# Notebook: a three-helix minibinder against the phosphocarrier protein HPr

The target is the phosphocarrier protein HPr from Bacillota; the sequence shown may be one domain of it. HPr relays phosphate in bacterial sugar uptake, carrying it on H15.

Target sequence: MIEKTVKIENELGLHARPAALFVRECSKYKSEIYLKKNDFQINAKSIMGIMAMGISEGDEVEIIVDGPDEERAMSEIVKVLEEL

The binder is an 83-residue minibinder.

Starting design: SEEAQKAFEEDMKEDMEIKEIAISEFLADADEYSTEQAFNLYRQAKAFDRRVRKKVEDEELKRELRRKVGKLIRSLEKVLRSR

Here is the predicted structure of the unmutated complex.
């Protein structure tokens, strides 16, 4: 299990297409992937969950990855978030 | 430019499709989710409607997008009022 806090730099936050791209990337991995913001934790492979979390530009979110491919998954999903 | 505007309008169509999927999934099981989650989706739908109204130039597309997001907004308002 690995955890990392990232700041969302995309001006649209994690809504709609950015969210869909992120979910699509997360879904490639066997690891369980969660996002945590404040008191809420959601499955990062759920488009509804991501959008309902209300992630905006400037928010800090904790990424939690746990599984056999956790290191590669963390590396690649952070890249997706930075490339949005 | 005309090409940039067309690309923007295609992005808005895709955005609407994603919202329909995510918000419909939420609405199908709304009792399992918090008022804050409903409100976050509501604000996103309202912001989308505002962008369509102000920035989509194709009138037929504007009308269709506003109709679709309007349905989602009304459903979310119903959920929020029931809380």
């Amino acid at each position: 299990m690995i955890e990392k806090t990232v700041k969302i730099e995309n001006e649209l936050g994690l809504h709609a297409r950015p969210a869909a791209l992120f979910v699509r990337e997360c879904s490639k991995y066997k690891s369980e992937i969660y996002l945590k913001k404040n008191d809420f934790q959601i499955n990062a492979k759920s488009i509804m969950g991501i959008m309902a979390m209300g992630i905006s530009e400037g928010d800090e979110v904790e990424i939690i990855v746990d599984g056999p491919d956790e290191e590669r998954a963390m590396s690649e999903i952070v890249k997706v978030l930075e490339e949005l | 430019s005309e090409e940039a505007q067309k690309a923007f309008e295609e992005d808005m169509k895709e955005d609407m499709e994603i919202k329909e999927i995510a918000i419909s999934e939420f609405l199908a099981d709304a009792d399992e989710y918090s008022t804050e989650q409903a409100f976050n989706l509501y604000r996103q739908a309202k912001a989308f409607d505002r962008r369509v109204r102000k920035k989509v130039e194709d009138e037929e597309l504007k009308r269709e997008l506003r109709r679709k997001v309007g349905k989602l907004i009304r459903s979310l308002e119903k959920v929020l009022r029931s809380r």

The site poses a mixed chemical problem. Its center is greasy: target residues A16, A20, I47, M48, M51 and A52 offer small or flexible nonpolar surfaces. Around them sit polar features: the positive charge of R17, the ring of H15, and backbone groups at M51, A52 and M53 that can hydrogen-bond. A binder has to fill the greasy part snugly and still satisfy the polar groups.

The starting design does this with two helices. On helix 1, I18 and A22 cover the nonpolar patch, E25 and F26 lie against M48, and D11 and E14 form salt bridges with R17. On helix 2, L41 sits on M51 and A52, while the side chains of N40 and Q44 hydrogen-bond to target backbone. Y33, in the loop between these helices, touches M48. Helix 3 makes no direct contact.

Nothing here was tested at the bench: the structures, and every effect on binding, are a model's predictions. Each variant is compared with the parent, the design carried forward at that point.

## 1. F39L

Binder residue F39 is on helix 2 and has no steady contact with the target. The replacement swaps an aromatic side chain for a smaller, branched nonpolar one.

Predicted affinity is essentially unchanged, and the parent stays. L39 does not reach the target either, which probably explains the flat result.

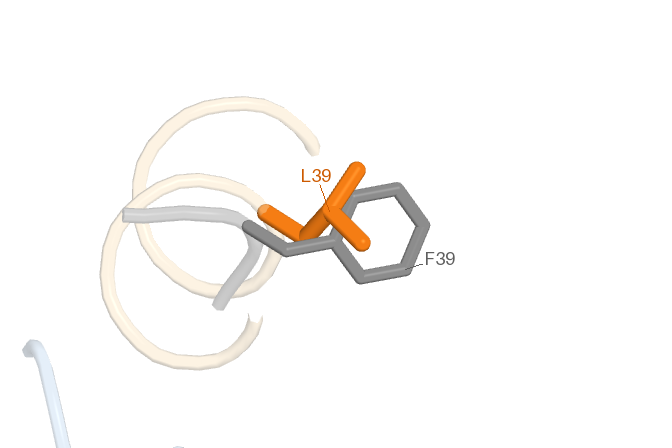
Close-up of F39L, with the old side chain gray and the new one orange; target residues are colored blue, but none is close enough to be drawn. Throughout, dashed lines are the polar contacts of just the one model drawn; the text goes by what most predictions agree on, which may be fewer bonds.

## 2. D11A

D11, on helix 1, forms a salt bridge with target R17. Alanine removes the charge and most of the side chain.

The variant is predicted to bind about as well as the parent, which is kept. A11 has no steady contact with the target, so the salt bridge is gone. E14 still places a negative charge near R17, which may be why the loss costs so little.

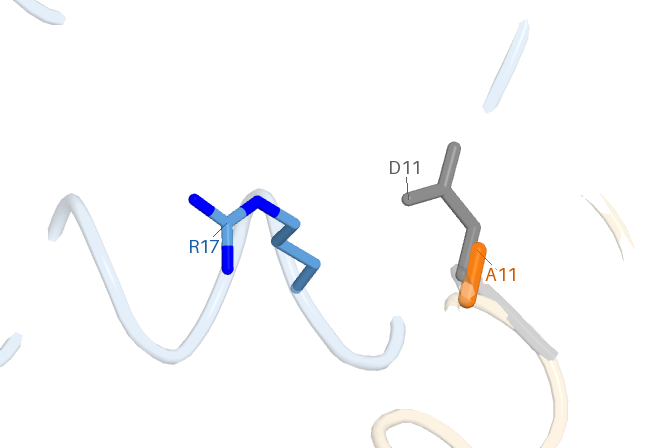
Close-up of D11A, with target residue R17 drawn.

## 3. E25Y

E25, on helix 1, lies against target M48. Tyrosine replaces a charged, flexible side chain with a large aromatic one.

This replacement is predicted to weaken binding, and the parent stays. Y25 still touches M48, so the contacts do not explain the drop. The ring's extra bulk may fit poorly here.

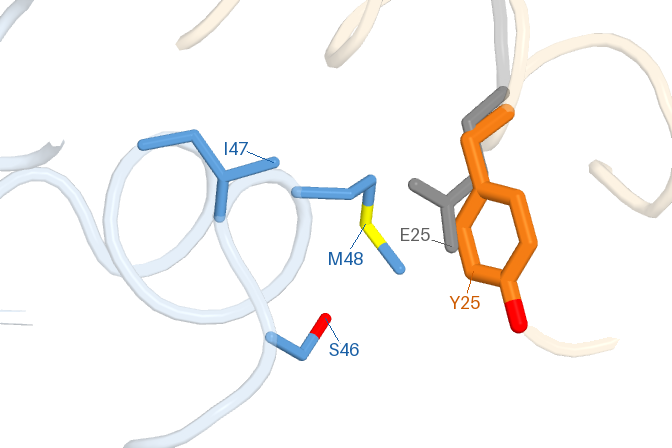
Close-up of E25Y, with target residues S46, I47 and M48 drawn.

## 4. Q44Y

Q44, on helix 2, rests on target H15, and its side chain hydrogen-bonds to the backbone of M51. Tyrosine is bulkier and lacks glutamine's amide.

Predicted affinity is much lower, so the parent remains. The model finds no placement it trusts for this complex, leaving no new contacts to read. A likely reason is that the larger ring cannot take the place of the compact amide.

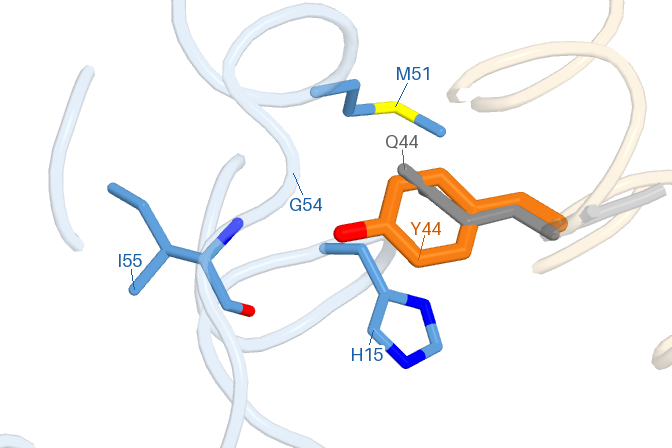
Close-up of Q44Y, with target residues H15, M51, G54 and I55 drawn.

## 5. D15V/L41I

Two replacements come together. D15, on helix 1, lies against target A16; valine removes its charge. L41, on helix 2, covers M51 and A52; isoleucine keeps its size but moves the branch closer to the backbone.

The pair is predicted to weaken binding severely, and the parent is retained. No reliable arrangement of the complex emerges, and this variant alone cannot say which replacement does the damage.

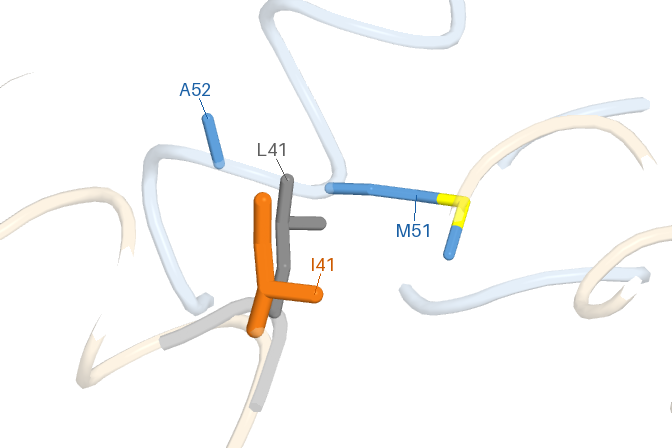
Close-up of L41I from this double variant, with target residues M51 and A52 drawn.

## 6. K19V/Q44V

K19, on helix 1, only grazes target A16 and M51. Q44 contacts H15 and hydrogen-bonds to the backbone of M51. Both become valine, a short nonpolar side chain.

Predicted affinity is lower, and the parent stays. V19 now sits on M51, and V44 still touches H15, but the hydrogen bond from position 44 is lost, as is E14's salt bridge with R17. Losing those polar links may outweigh the nonpolar gain, though the two replacements cannot be separated.

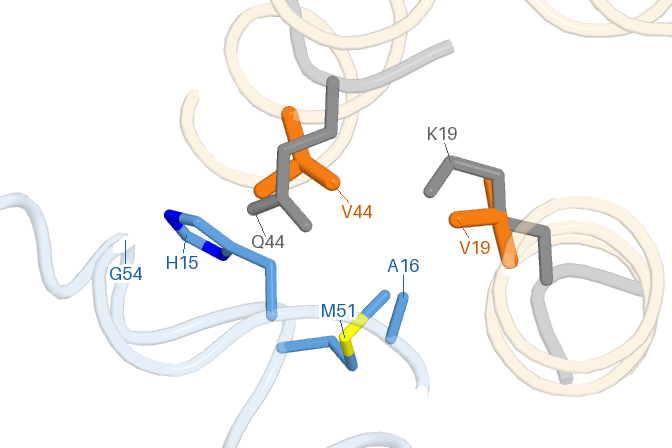
Close-up of Q44V and K19V, with target residues H15, A16, M51 and G54 drawn.

## 7. I18A/Y33I

I18, on helix 1, reaches target A16, R17, A20 and I47. Alanine cuts it down to a stub. In the same variant Y33, in the loop, loses its ring to isoleucine; it had been touching M48.

The variant is predicted to bind far more weakly, so the parent is kept. The model gives no dependable pose. Shrinking I18 probably leaves part of the nonpolar patch uncovered, but the share owed to Y33I is unknown.

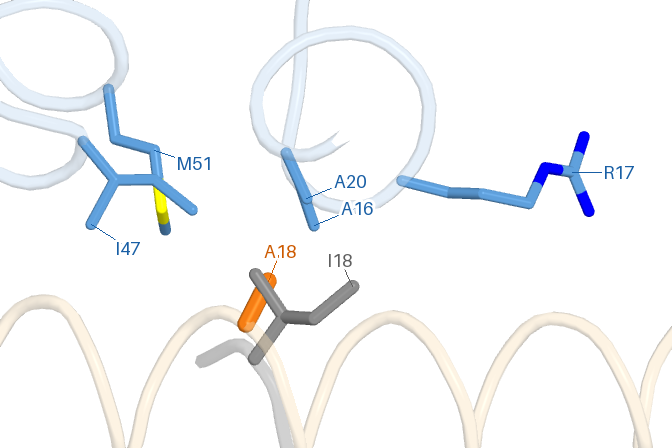
Close-up of I18A, with target residues A16, R17, A20, I47 and M51 drawn.

## 8. D15V/E25V

D15 lies against target A16, and E25 against M48. Both are acids on helix 1, and both become valine, so the binder loses two negative charges on this face.

Predicted affinity falls steeply, and the parent stays. Again the complex has no trustworthy placement. Losing negative charge near R17 may contribute, but the pair does not show which position matters more.

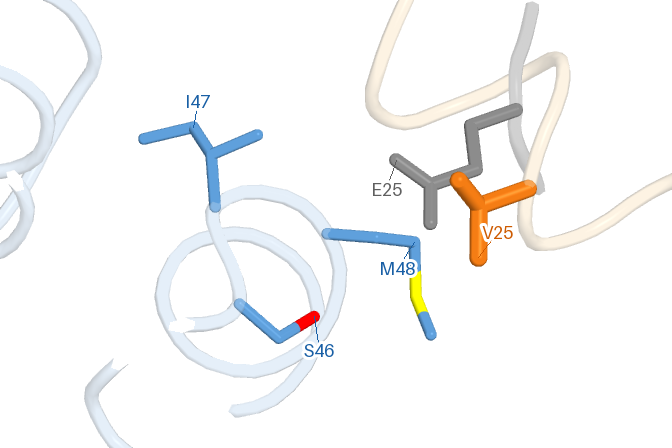
Close-up of E25V, with target residues S46, I47 and M48 drawn.

## 9. I18D

Here I18 changes alone. In the parent it covers target A16, R17, A20 and I47; aspartate is shorter and carries a negative charge.

This single replacement is predicted to weaken binding drastically, and the parent remains. The model cannot place the complex with confidence. The probable reason is that a charged group is a poor partner for a mostly nonpolar patch, even with R17 at its edge.

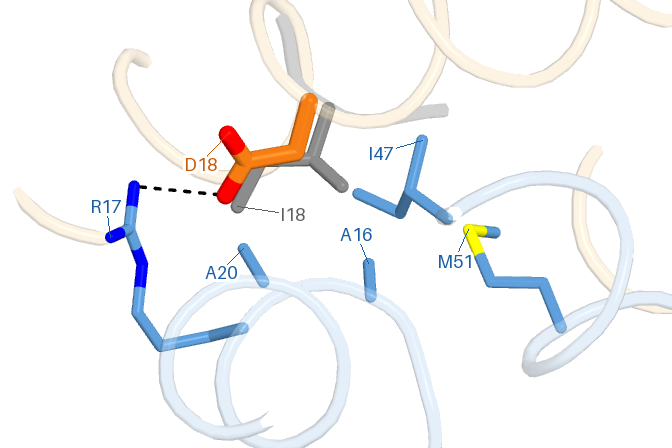
Close-up of I18D, with target residues A16, R17, A20, I47 and M51 drawn.

## 10. L41I

L41, which sits on target M51 and A52, is now changed to isoleucine without D15V beside it.

Predicted affinity is again much lower, and the parent stays. No confident complex forms in the model. This isolates the replacement: L41I is enough for a large loss by itself, whatever D15V adds. Since the two side chains are equal in size, the position of the branch is the likely culprit.

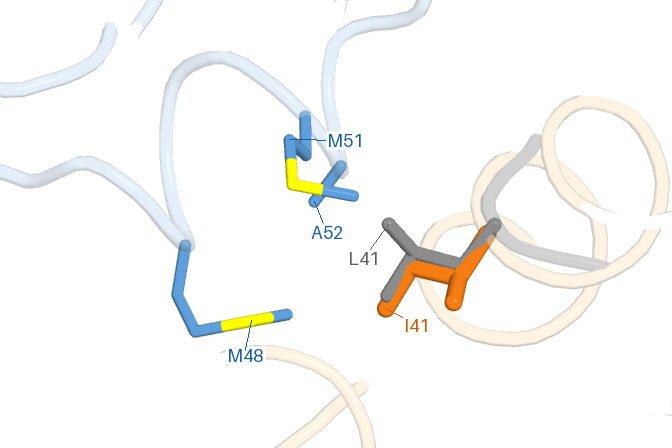
Close-up of L41I, with target residues M48, M51 and A52 drawn.

## 11. S75G

S75 is on helix 3, away from the interface, with no steady target contact. Glycine removes its small polar side chain.

The variant is predicted to strengthen binding, and S75G is carried into the new parent. G75 does not touch the target either, so the contacts offer no explanation. Any benefit would have to be indirect.

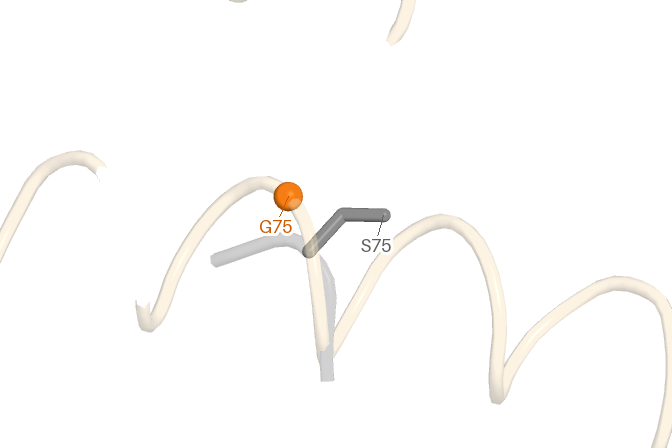
Close-up of S75G, with no target residue close enough to be drawn.

## 12. Y33H

Y33, in the loop between helices 1 and 2, lies against target M48. Histidine keeps an aromatic ring but is smaller and more polar.

Predicted affinity is higher, and the parent now carries S75G and Y33H. H33 keeps the contact with M48. The smaller ring may suit this spot better, but the contact list, unchanged here, does not prove it.

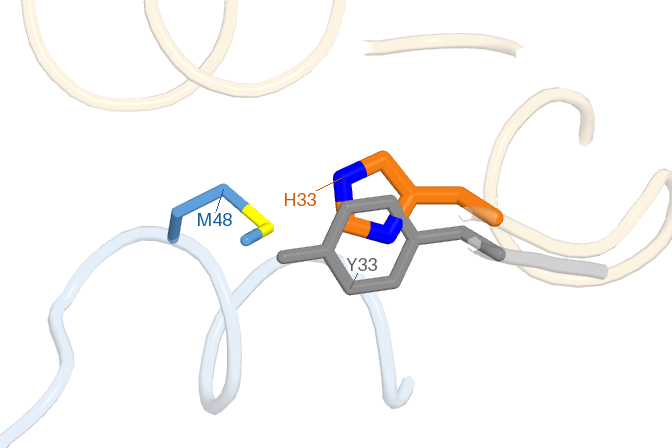
Close-up of Y33H, with target residue M48 drawn.

## 13. I21V

I21, on helix 1, has only a marginal contact with target I47. Valine is the same kind of side chain, one carbon shorter.

The replacement is predicted to leave binding about where it was, and the parent does not change. V21 makes the same faint contact with I47. So small a change in size at the margin plausibly matters little.

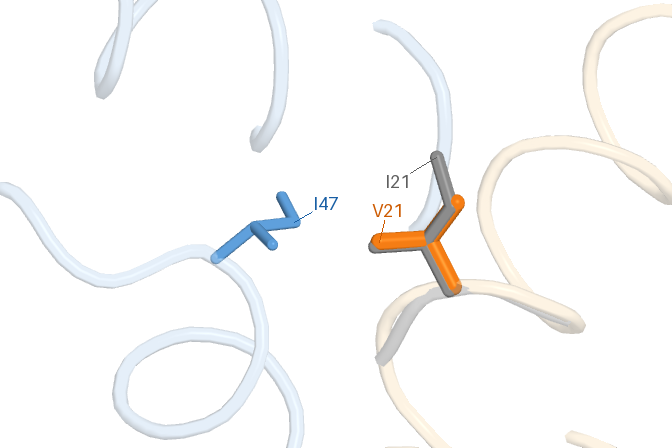
Close-up of I21V, with target residue I47 drawn.

## 14. L41F

L41 still covers target M51 and A52. Phenylalanine stays nonpolar but is larger, flat and aromatic.

The variant is predicted to bind far more weakly, and the parent stays. Yet F41 touches M48 as well as M51 and A52, and I18 gains a contact with M51. More contacts do not mean a better fit; the ring may simply be too bulky for the space leucine fills.

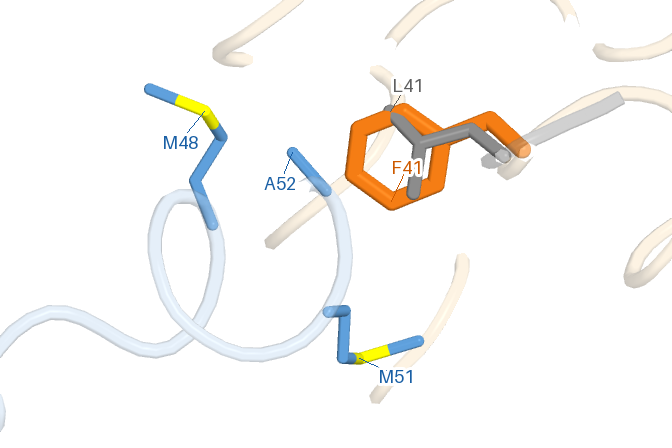
Close-up of L41F, with target residues M48, M51 and A52 drawn.

## 15. Q44M

Q44 rests on target H15 and hydrogen-bonds through its side chain to the backbone of M51. Methionine is similar in length but lacks the amide.

This replacement is predicted to weaken binding, so the parent is kept. M44 sits on M51, but the hydrogen bond and the H15 contact are both gone. The loss of the polar group is the likeliest cause, since length is roughly preserved.

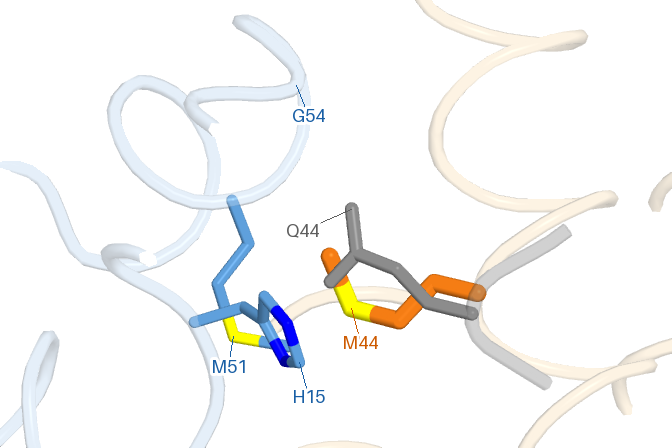
Close-up of Q44M, with target residues H15, M51 and G54 drawn.

## 16. Q37H

Q37, on helix 2, lies against target A52. Histidine replaces its flexible amide with a stiffer polar ring.

Predicted affinity is lower, and the parent stays. H37 still contacts A52, so the contacts leave the drop unexplained. The ring's stiffness may be a handicap here.

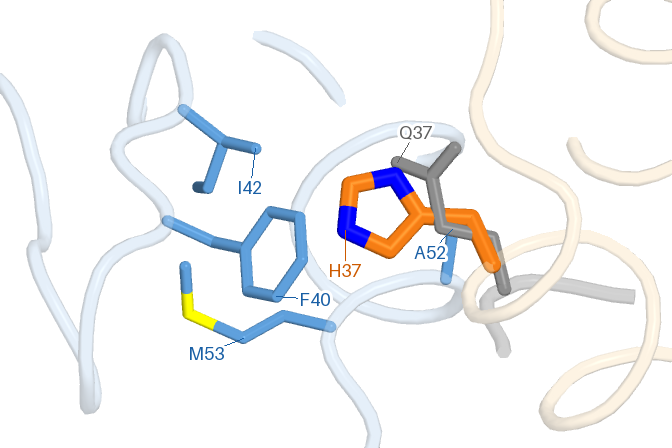
Close-up of Q37H, with target residues F40, I42, A52 and M53 drawn.

## 17. E14Q/Q37M

E14, on helix 1, lies against target R17; glutamine is nearly the same size but has no charge. Q37, on helix 2, contacts A52; methionine makes it nonpolar.

Together they are predicted to make no real difference, and the parent is unchanged. Q14 only brushes R17, while M37 reaches F40 and M48 as well as A52. A weaker polar contact and a wider nonpolar one may cancel out, but the pair cannot confirm this.

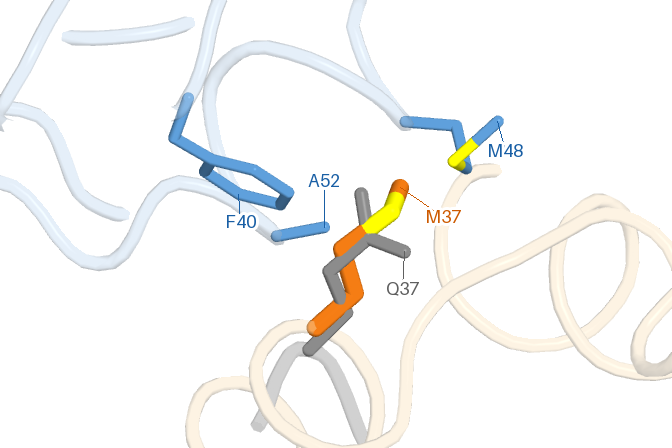
Close-up of Q37M, with target residues F40, M48 and A52 drawn.

## 18. M12Q/K19F

Both replacements are on helix 1. M12 has no steady target contact and becomes a polar glutamine. K19 grazes target A16 and M51 and becomes phenylalanine, trading a positive charge for a nonpolar ring.

The pair is predicted to strengthen binding, and both replacements join S75G and Y33H in the parent. F19 now sits firmly on M51, and Q12 lightly touches R17. D11 and D15 also come to rest on R17, and D15's side chain hydrogen-bonds to its backbone. An aromatic ring against methionine is a favorable nonpolar match, but the credit cannot be divided between the two.

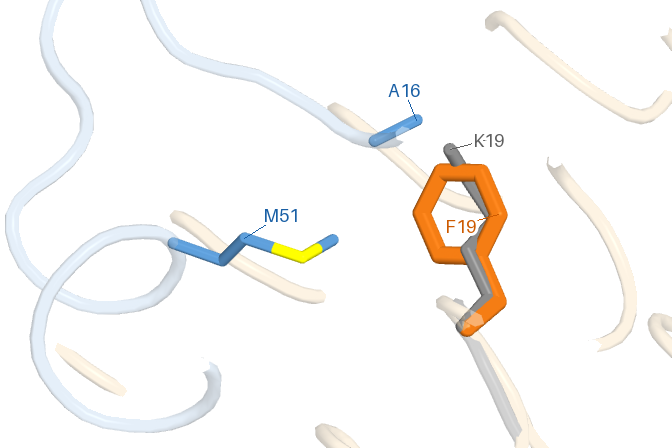
Close-up of K19F, with target residues A16 and M51 drawn.

## 19. Q12M/F19Y

Q12, which lightly touches target R17, returns to methionine. F19, which sits on M51, becomes tyrosine, adding a hydroxyl to the ring.

Predicted affinity holds steady, and the parent is kept. M12 loses its touch on R17, while Y19 contacts A16 and M51. Position 19 keeps its aromatic ring, which may be why the level holds, though an effect of one replacement could hide the other's.

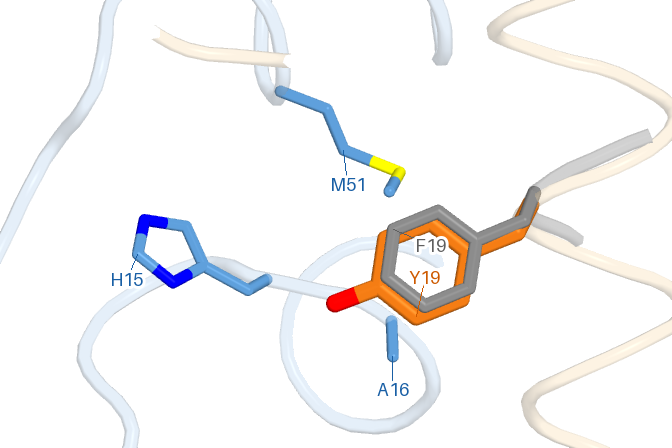
Close-up of F19Y, with target residues H15, A16 and M51 drawn.

## The final design

The strongest design by prediction is the variant from entry 18, which carries M12Q, K19F, Y33H and S75G. Its predicted affinity is much higher than that of the starting design, and the model is confident of its interface.

Final design: SEEAQKAFEEDQKEDMEIFEIAISEFLADADEHSTEQAFNLYRQAKAFDRRVRKKVEDEELKRELRRKVGKLIRGLEKVLRSR

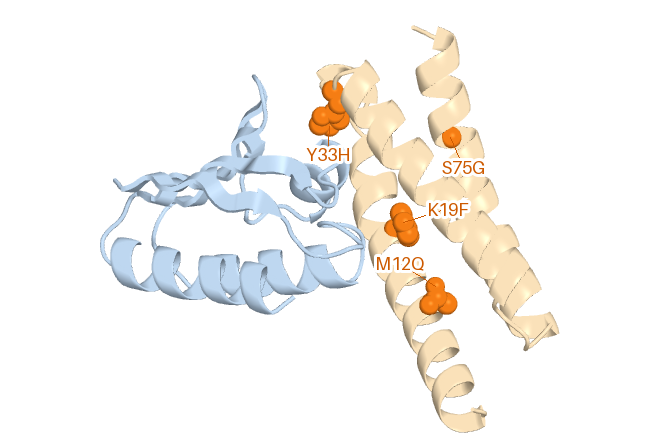
The whole final complex, with the target pale blue, the binder pale orange, and the side chains that differ from the start shown as orange spheres.

## What this target wants from a binder

The predictions favor a snug nonpolar core. At position 18, isoleucine spans target A16, R17, A20, I47 and M51 in the final design; aspartate alone is predicted to be very damaging, and alanine fails in a pair. At position 41, leucine on M51 and A52 is the strictest requirement seen: isoleucine and phenylalanine each cost a great deal, so both shape and size seem to count. A22 and F26 also line this core, but neither was varied.

Position 44 favors glutamine, which meets H15 and hydrogen-bonds to the backbone of M51. Tyrosine and methionine are each predicted to be worse, as is valine in a pair. N40 makes similar backbone hydrogen bonds to A52 and M53; it was never changed, so keeping it is prudent rather than proven.

Near R17, the predictions favor negative charge, with some redundancy: D11 could be lost from the starting design at little cost. D15 contacts R17 closely in the final design, and both pairs containing D15V fare very badly, but L41I alone accounts for a large loss in one, and D15V was never isolated.

Around the edge, position 19 appears to welcome an aromatic ring against M51, though phenylalanine and tyrosine were each tried only alongside a change at position 12. Histidine is favored over tyrosine at position 33, beside M48. Glutamate is favored over tyrosine at 25, and glutamine over histidine at 37, while methionine at 37 is tolerated alongside E14Q.

What to avoid, on these predictions, is charge in the nonpolar core, reshaping L41, and giving up Q44's hydrogen bond for a greasier side chain. Counting contacts is not enough: L41F gains them and is predicted to bind much worse, while S75G touches nothing and is predicted to help, for reasons the contacts do not reveal.